# Fitting a nanobody to antitoxin YobK

A histidine on a helix of YobK, an antitoxin from Bacillota, sits at the centre of the site this nanobody addresses. Charged side chains share its helix, and a largely nonpolar loop follows.

Target sequence: MNNRIVDMIKKYGEENDFYGRINEDDIKLVEHRLGMIFPESYRCFIRNYGSGGICGVEILGIENKDNPSVICGTQRYRKLGLETGCIVIEDLGEFIMCIDTNDRDKIIRWDRINKNKEYRYNDFYEYLIDTFQEAIDNWD

Starting nanobody: EVQLVESGGGLVQPGRSLTLSCAASGFTVRVYAMGWYRQAPGKQRELVAAIVSDKTDYADSVKGRFTISRDNAKNSIYLQMNSLRPEDTALYYCAATSVVKRELYWGQGTQVTVSS

The predicted pose of the binder on its target:
Amino acid sequence: MNNRIVDMIKKYGEENDFYGRINEDDIKLVEHRLGMIFPESYRCFIRNYGSGGICGVEILGIENKDNPSVICGTQRYRKLGLETGCIVIEDLGEFIMCIDTNDRDKIIRWDRINKNKEYRYNDFYEYLIDTFQEAIDNWD
Amino acid sequence: EVQLVESGGGLVQPGRSLTLSCAASGFTVRVYAMGWYRQAPGKQRELVAAIVSDKTDYADSVKGRFTISRDNAKNSIYLQMNSLRPEDTALYYCAATSVVKRELYWGQGTQVTVSS
């Protein structure tokens, strides 16, 4: 796990911000549900934290329930035109943040109204650092 | 060098049973996450069942009717399909994930047709 992200979580994290640790076998079952294999950065986040975020950030992932949030989000937006190979990691309403496994796991912003995708970050850790830092800066 | 070969498909009447087999080579089924998928004409491919270690997962539409199993000695997985329905008609695929190589390996598929 990226050290800066770990330090942010230690300093600003509160009880119940994250679901908690997820067993590797449960991650593999979710990957089969989506027909995809997660990039290691996102897999590592799920393994250690499940789902959630600090300062009001809600990253989709896996909880101990029948319909993990990453499955719900990804399947919902596939029905609305999101490209197969995208993993939905944050739902901001009009804009949907995704990992694009078709293009080197870059992070895209998908506009669900006009169906356009925009490249935003090189990988999940870069996205998470920026998203957590912005949330920290605006928390008060 | 990874190969997955499905067999056991066919034409059956509703309410009957079939067993699908998937023989694997180039890897050991014991350590991989394995799954059965299906694709009906004009529809998206969907997960039917998955198995990893001693854990299983099933699509809601097949729970209680289908059972996935693994035979490590034969390096194979199976899908026992009971109480078959016309909506189970599809091309059935065996799949395996390699987290290390980050690849999903597919077989050629075996056709199951449930006709009344």
């Amino acid at each position: 796990m990226n050290n800066r992200i770990v330090d942010m979580i230690k300093k600003y994290g509160e009880e119940n911000d994250f679901y908690g640790r997820i067993n590797e076998d449960d991650i593999k079952l979710v990957e089969h549900r989506l027909g995809m294999i997660f990039p290691e950065s996102y897999r590592c986040f799920i393994r250690n934290y499940g789902s959630g975020g600090i300062c009001g950030v809600e990253i989709l992932g896996i909880e101990n329930k029948d319909n993990p949030s990453v499955i719900c989000g990804t399947q919902r937006y596939r029905k609305l035109g999101l490209e197969t190979g995208c993993i939905v990691i944050e739902d901001l309403g009009e804009f949907i943040m995704c990992i694009d496994t078709n293009d080197r796991d870059k992070i895209i912003r998908w506009d669900r109204i006009n169906k356009n995708k925009e490249y935003r970050y090189n990988d999940f850790y870069e996205y998470l650092i920026d998203t957590f830092q912005e949330a920290i800066d605006n928390w008060d | 060098e990874v190969q997955l070969v499905e067999s056991g498909g066919g034409l059956v009447q509703p309410g009957r049973s079939l067993t699908l087999s998937c023989a694997a080579s180039g890897f050991t089924v014991r350590v991989y996450a394995m799954g059965w998928y299906r694709q009906a004409p004009g529809k998206q491919r969907e997960l039917v069942a998955a198995i990893v270690s001693d854990k299983t997962d099933y699509a809601d539409s097949v729970k209680g009717r289908f059972t996935i199993s693994r035979d490590n000695a034969k390096n194979s997985i199976y899908l026992q399909m009971n109480s078959l329905r016309p909506e189970d008609t599809a091309l059935y695929y065996c799949a395996a994930t390699s987290v290390v190589k980050r690849e999903l390996y597919w077989g050629q598929g075996t056709q199951v047709t449930v006709s009344s």

Every structure and every effect on binding here is a computational judgement, not a measurement. Numbering is sequential along each chain rather than by an antibody scheme, and residues belong to the binder unless marked as the target's.

Initially, A33, Y37, L47, A50 and T97 surround target H32. CDR2 lies along the helix, pairing K55 with target D26 and D57 with target R33, while CDR3 reaches the loop around target I37. This nanobody is the first working design.

## V52→D, D54→K, R102→D and E103→Q

Problem: Would these substitutions together be considered affinity-maturing?

Solution: No, predicted affinity erodes sharply, and no reliable pose emerges. In the working design, V52 of CDR2 rests on target D25 and L29, while R102 of CDR3 pairs with target D105. Both new aspartates could face repulsion, but no single substitution can be blamed.

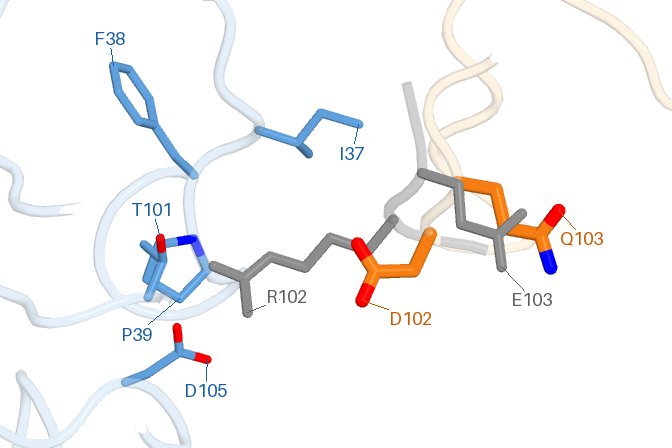
R102→D and E103→Q are overlaid on the earlier pose near target I37, P39 and D105, with old side chains gray, new ones orange and target residues blue. Dashes in these pictures mark polar contacts in a single prediction; the text counts only contacts that most of the models share.

## V99→P

Problem: How does V99→P affect recognition of the target?

Solution: Predicted recognition suffers badly. V99 in CDR3 leans against target R43, whereas the proline candidate cannot be placed with confidence. Proline restricts the backbone and removes its amide hydrogen, which may distort the loop.

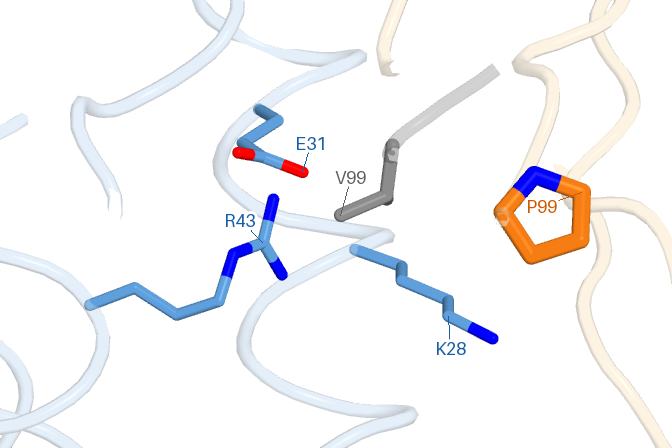
V99→P is shown with target K28, E31 and R43.

## G35→H

Problem: Would you expect G35→H to destabilise the complex?

Solution: Yes, the modelled complex is greatly destabilised. Binder G35 in CDR1 only grazes target H32, and histidine here leaves no convincing pose. There is probably too little room for a ring.

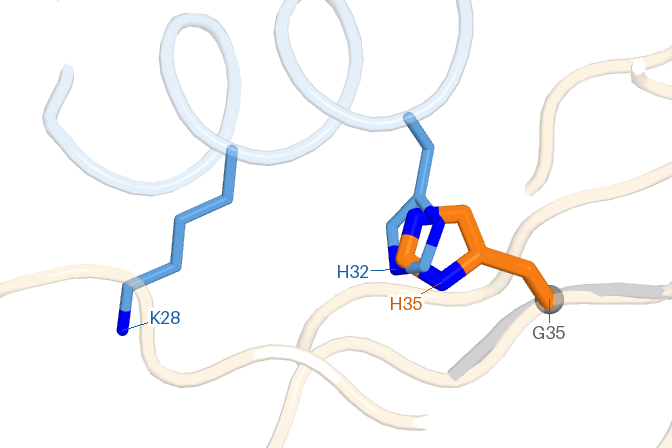
G35→H is overlaid on the earlier pose beside target K28 and H32.

## D57→N

Problem: How should D57→N rank against the working design?

Solution: Far below it in predicted binding. D57 in CDR2 touches target L29 and forms a salt bridge with target R33. Asparagine is similar in size but neutral, and yields no dependable pose, suggesting that the charge matters.

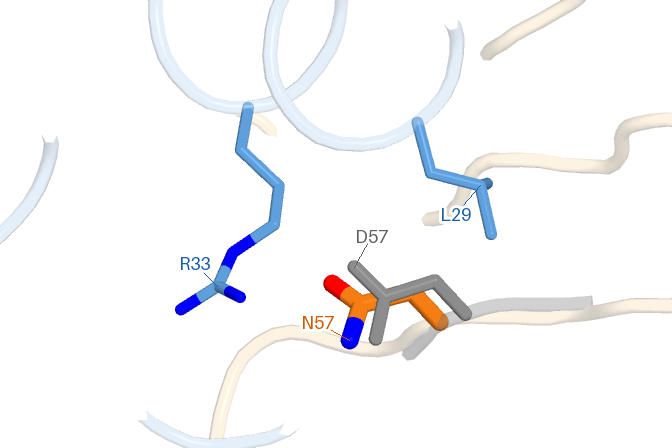
D57→N is shown with target L29 and R33.

## M34→S

Problem: Should we expect M34→S to boost binding?

Solution: No, expect a steep decline. Either residue at this CDR1 position only brushes target H32, but neighbouring A33 loses its backbone hydrogen bond to that histidine and its contact with target K28. Methionine here usually points into the nanobody core, so it may support the loop from behind.

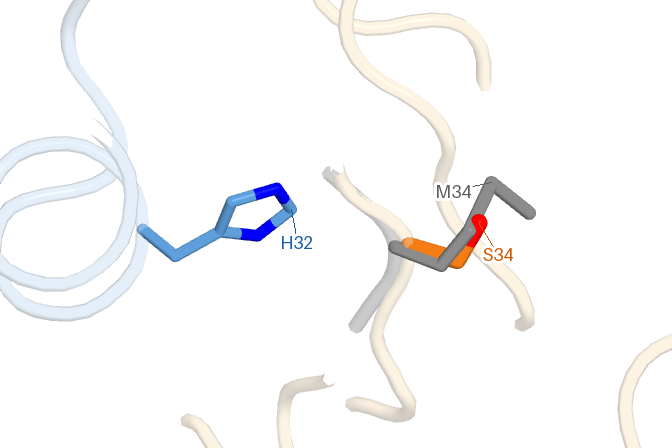
M34→S is shown with target H32.

## A33→G

Problem: Is A33→G likely to make the binder stickier?

Solution: No, it is predicted to be less sticky. Glycine keeps this CDR1 position's backbone hydrogen bond to target H32 but lacks the methyl group that meets target K28. Y37 also stops packing against target H32, so a looser fit may be responsible.

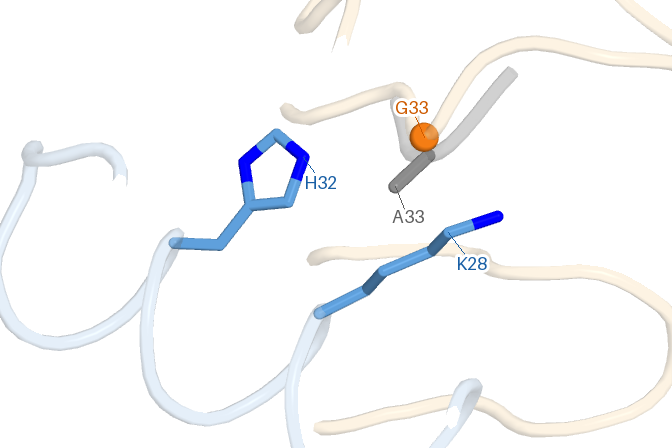
A33→G is shown with target K28 and H32.

## S53→P, Y58→H, T97→N and L104→I

Problem: Would this combination count as affinity maturation?

Solution: Yes, predicted affinity improves, and all four substitutions enter the working design. In CDR2, P53 gives up serine's hydrogen bond to target D25, while the backbone of H58 gains one to target R33. In CDR3, N97 retains contact with target H32 and I37, and I104 settles against target M36 and I37, on a loop that leucine only skims. Better nonpolar packing may help, but the credit cannot be divided.

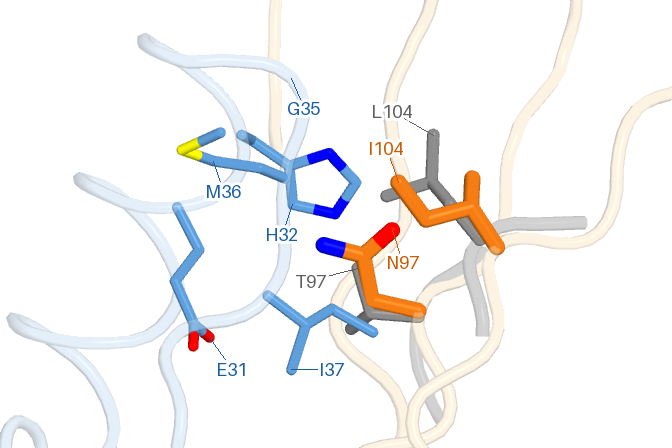
T97→N and L104→I are shown with target H32, M36 and I37.

## A33→T

Problem: What does A33→T do to recognition of the target?

Solution: Computed recognition suffers greatly. Threonine keeps contact with target K28, presses on target H32, and hydrogen-bonds to that histidine through its side chain instead of its backbone. These contacts do not explain so large a loss, although the branched side chain may fit awkwardly.

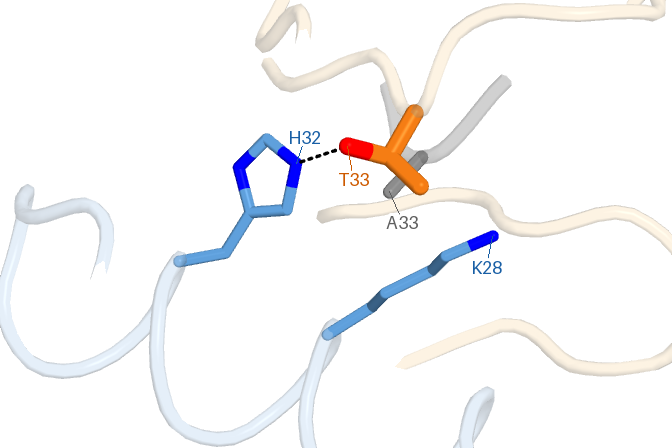
A33→T is shown with target K28 and H32.

## G35→N

Problem: Is G35→N likely to destabilise the complex?

Solution: Yes, severe destabilisation is predicted. Glycine's slight touch on target H32 gives way to a complex with no settled arrangement. Asparagine fares as histidine does, suggesting that this spot needs the space glycine leaves.

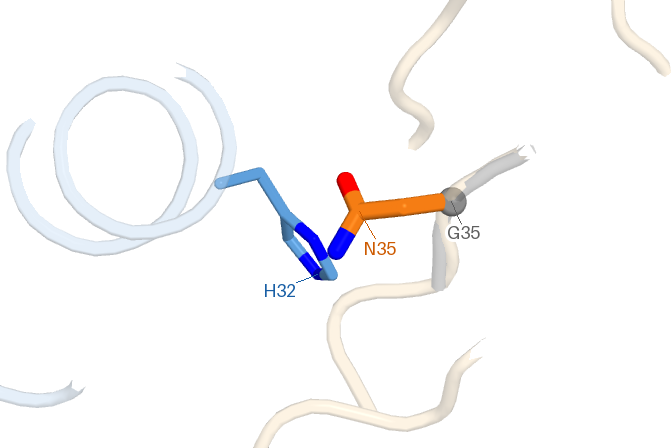
G35→N is overlaid on the earlier pose beside target H32.

## A33→Y, V52→M, K55→Y and R102→Y

Problem: Where should this candidate rank against the working design?

Solution: Far below it in modelled binding, with no trustworthy pose. The substitutions remove the charges that pair K55 with target D26 and R102 with target D105, and add bulk beside the helix at positions 33 and 52. Lost attraction and crowding could both contribute.

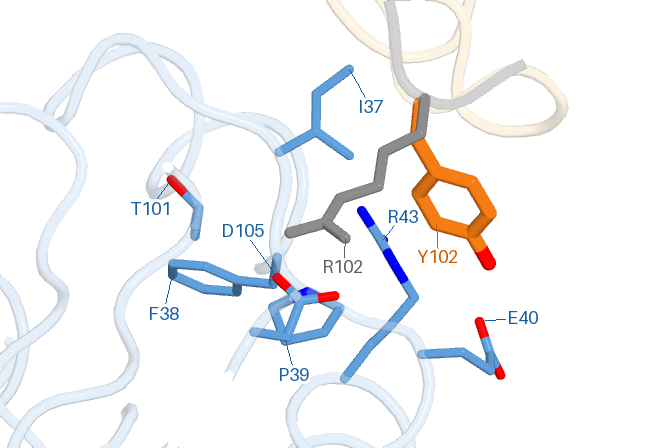
R102→Y is overlaid on the earlier pose near target I37, P39 and D105.

## R102→G

Problem: Should we expect a boost in binding from R102→G?

Solution: No, expect a large decline. R102 hydrogen-bonds to the backbone of target I37, lies against target I37 and P39, and forms a salt bridge with target D105. Glycine has no side chain to do these jobs, and the binder's placement becomes uncertain. The arginine appears to anchor CDR3.

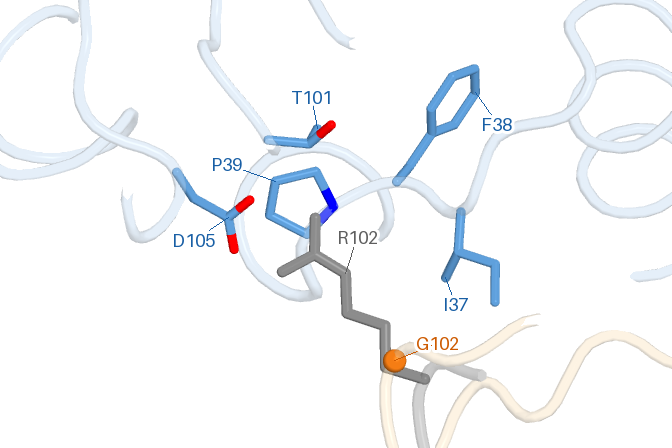
R102→G is shown with target I37, P39 and D105.

## A33→D

Problem: Is A33→D likely to make the nanobody stickier toward YobK?

Solution: Yes, it is predicted to be stickier, and D33 joins the working design. Aspartate keeps contact with target K28 and replaces the backbone hydrogen bond to target H32 with a side-chain one. V52 now also reaches target K28, and the backbone of D54 bonds to target D25. Since threonine also bonds to the histidine, aspartate's advantage may lie in its shape or its negative charge near the lysine, though no salt bridge appears.

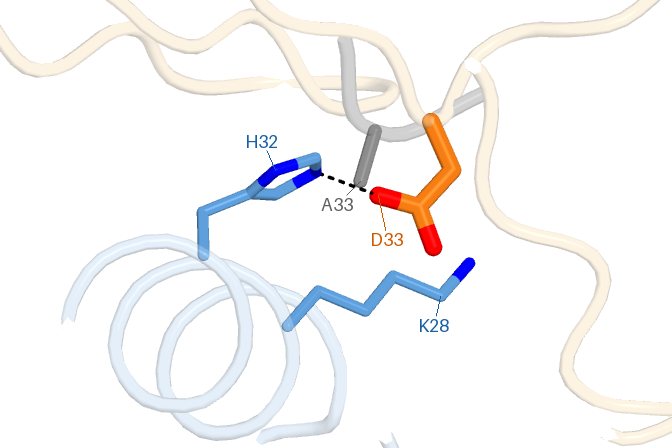
A33→D is shown with target K28 and H32.

## R102→Y

Problem: How does R102→Y alone affect recognition?

Solution: Predicted recognition suffers severely. The binder adopts a different pose, with tyrosine against target K10 and arginine's contacts with target I37, P39 and D105 gone. Aromatic bulk apparently cannot replace a long, positive side chain.

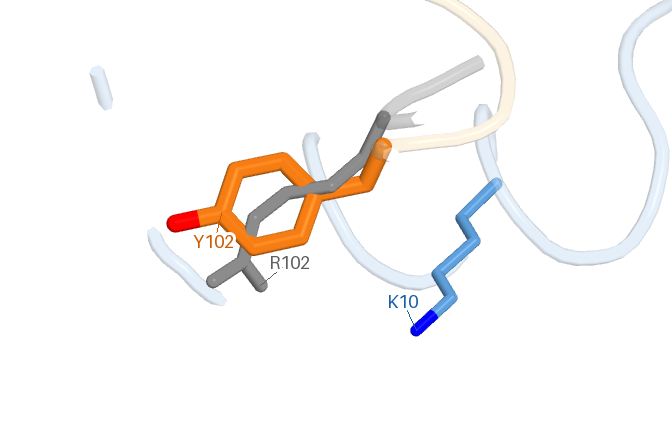
R102→Y is shown near target K10, with the old binder overlaid on the new pose.

## V52→E

Problem: Would you expect V52→E to destabilise the complex?

Solution: Yes, the computed complex is much less stable and lacks a well-defined pose. Valine fits against target D25, K28 and L29. Glutamate probably spoils that compact packing while bringing negative charge toward target D25 and D26.

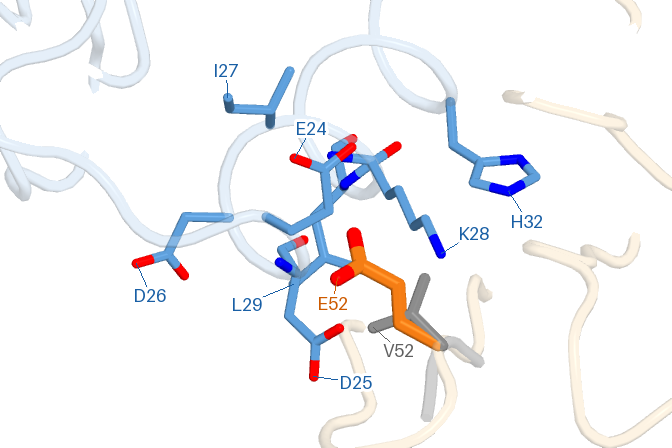
V52→E is overlaid on the earlier pose near target D25, D26, K28 and L29.

## N97→V

Problem: How should N97→V rank against the working design?

Solution: Far below it in predicted binding. Valine keeps asparagine's contact with target I37 but loses target H32. P53 also slips from target D25, and I104 from target M36. Threonine is shaped like valine and does reach the histidine, so a polar group may help here.

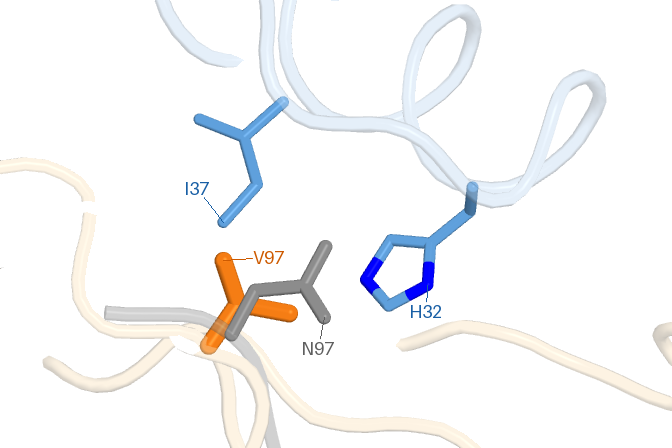
N97→V is shown with target H32 and I37.

## P53→E

Problem: Should we expect P53→E to boost binding?

Solution: No, expect a sharp decline. Where proline rests against target D25, glutamate puts two negative charges together. D33 gains a salt bridge with target K28 but loses its hydrogen bond to target H32, and D54 loses its bond to target D25. Repulsion plausibly shifts the binder on the helix.

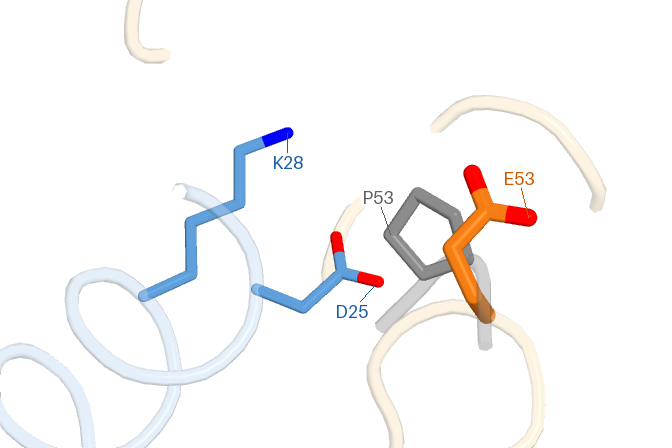
P53→E is shown with target D25 and K28.

## D33→N, G35→L, D54→E and R102→Y

Problem: Would these substitutions be considered affinity-maturing?

Solution: No, predicted affinity erodes heavily, and no credible pose is found. The candidate neutralises D33 near target K28, adds bulk beside target H32, lengthens the acid near target D25 and removes the partner of target D105. R102→Y is damaging alone and might suffice, while the other effects remain unresolved.

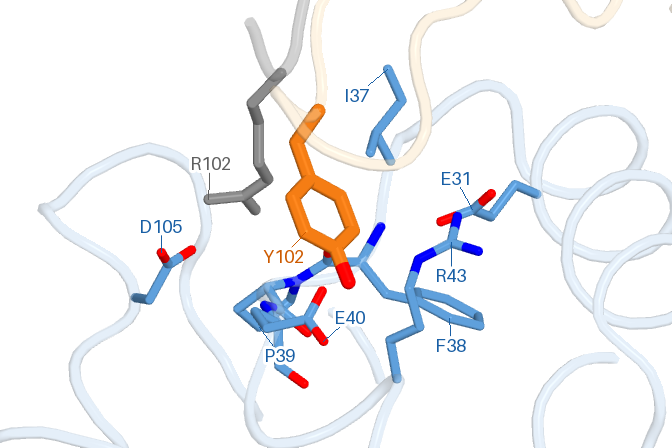
R102→Y is overlaid on the earlier pose near target I37, R43 and D105.

## D54→Y, N97→F, S98→R and V99→M

Problem: Is this combination likely to make the binder stickier?

Solution: No, it is modelled as less sticky. Y54 keeps the backbone bond to target D25 without the like charge, and F97 adds target E31 and G35 to its contacts. However, M99 trades target R43 for target I37, I104 loses target M36, and R98, like serine, hardly meets the target. The losses may outweigh the added packing, but no substitution is isolated.

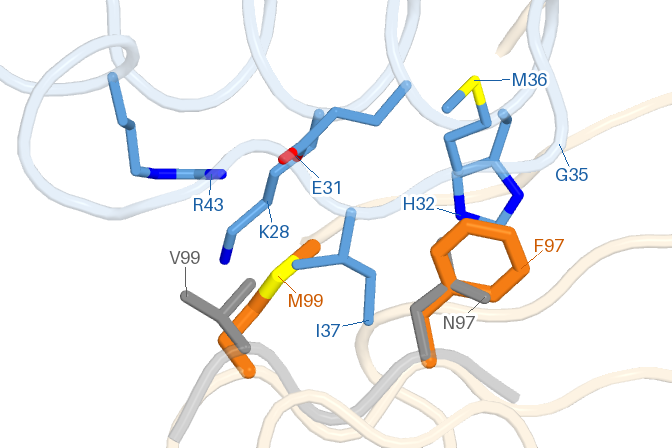
N97→F and V99→M are shown with target E31, H32, I37 and R43.

## What YobK wants from a binder

The best design overall carries A33→D, S53→P, Y58→H, T97→N and L104→I. It surpasses the start in predicted binding, and its interface is modelled with confidence.

Its sequence: EVQLVESGGGLVQPGRSLTLSCAASGFTVRVYDMGWYRQAPGKQRELVAAIVPDKTDHADSVKGRFTISRDNAKNSIYLQMNSLRPEDTALYYCAANSVVKREIYWGQGTQVTVSS

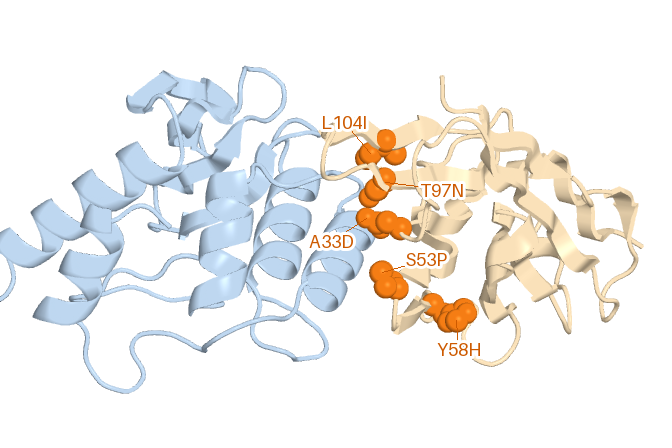
The whole final complex shows the target in pale blue, the binder in pale orange and the side chains that differ from the start as orange spheres.

The predictions favor a close, partly polar enclosure for target H32: hydrogen bonds from D33 and Y37, packing from L47, A50 and N97, and glycine at binder position 35. M34 seems to support this arrangement indirectly.

Along the helix, they favor compact, nonpolar V52 and complementary charges, with K55 facing target D26 and D57 facing target R33. At the target loop, they favor arginine at 102, which combines packing, a hydrogen bond and a salt bridge to target D105. V99 and I104 add nonpolar contact, although I104, like P53 and H58, is supported only as part of a group.

The predictions argue against new acids at 52 or 53 near target D25, neutralising D57, replacing R102, and adding bulk at 35. They also disfavor glycine or threonine at 33, serine at 34, valine at 97 and proline at 99.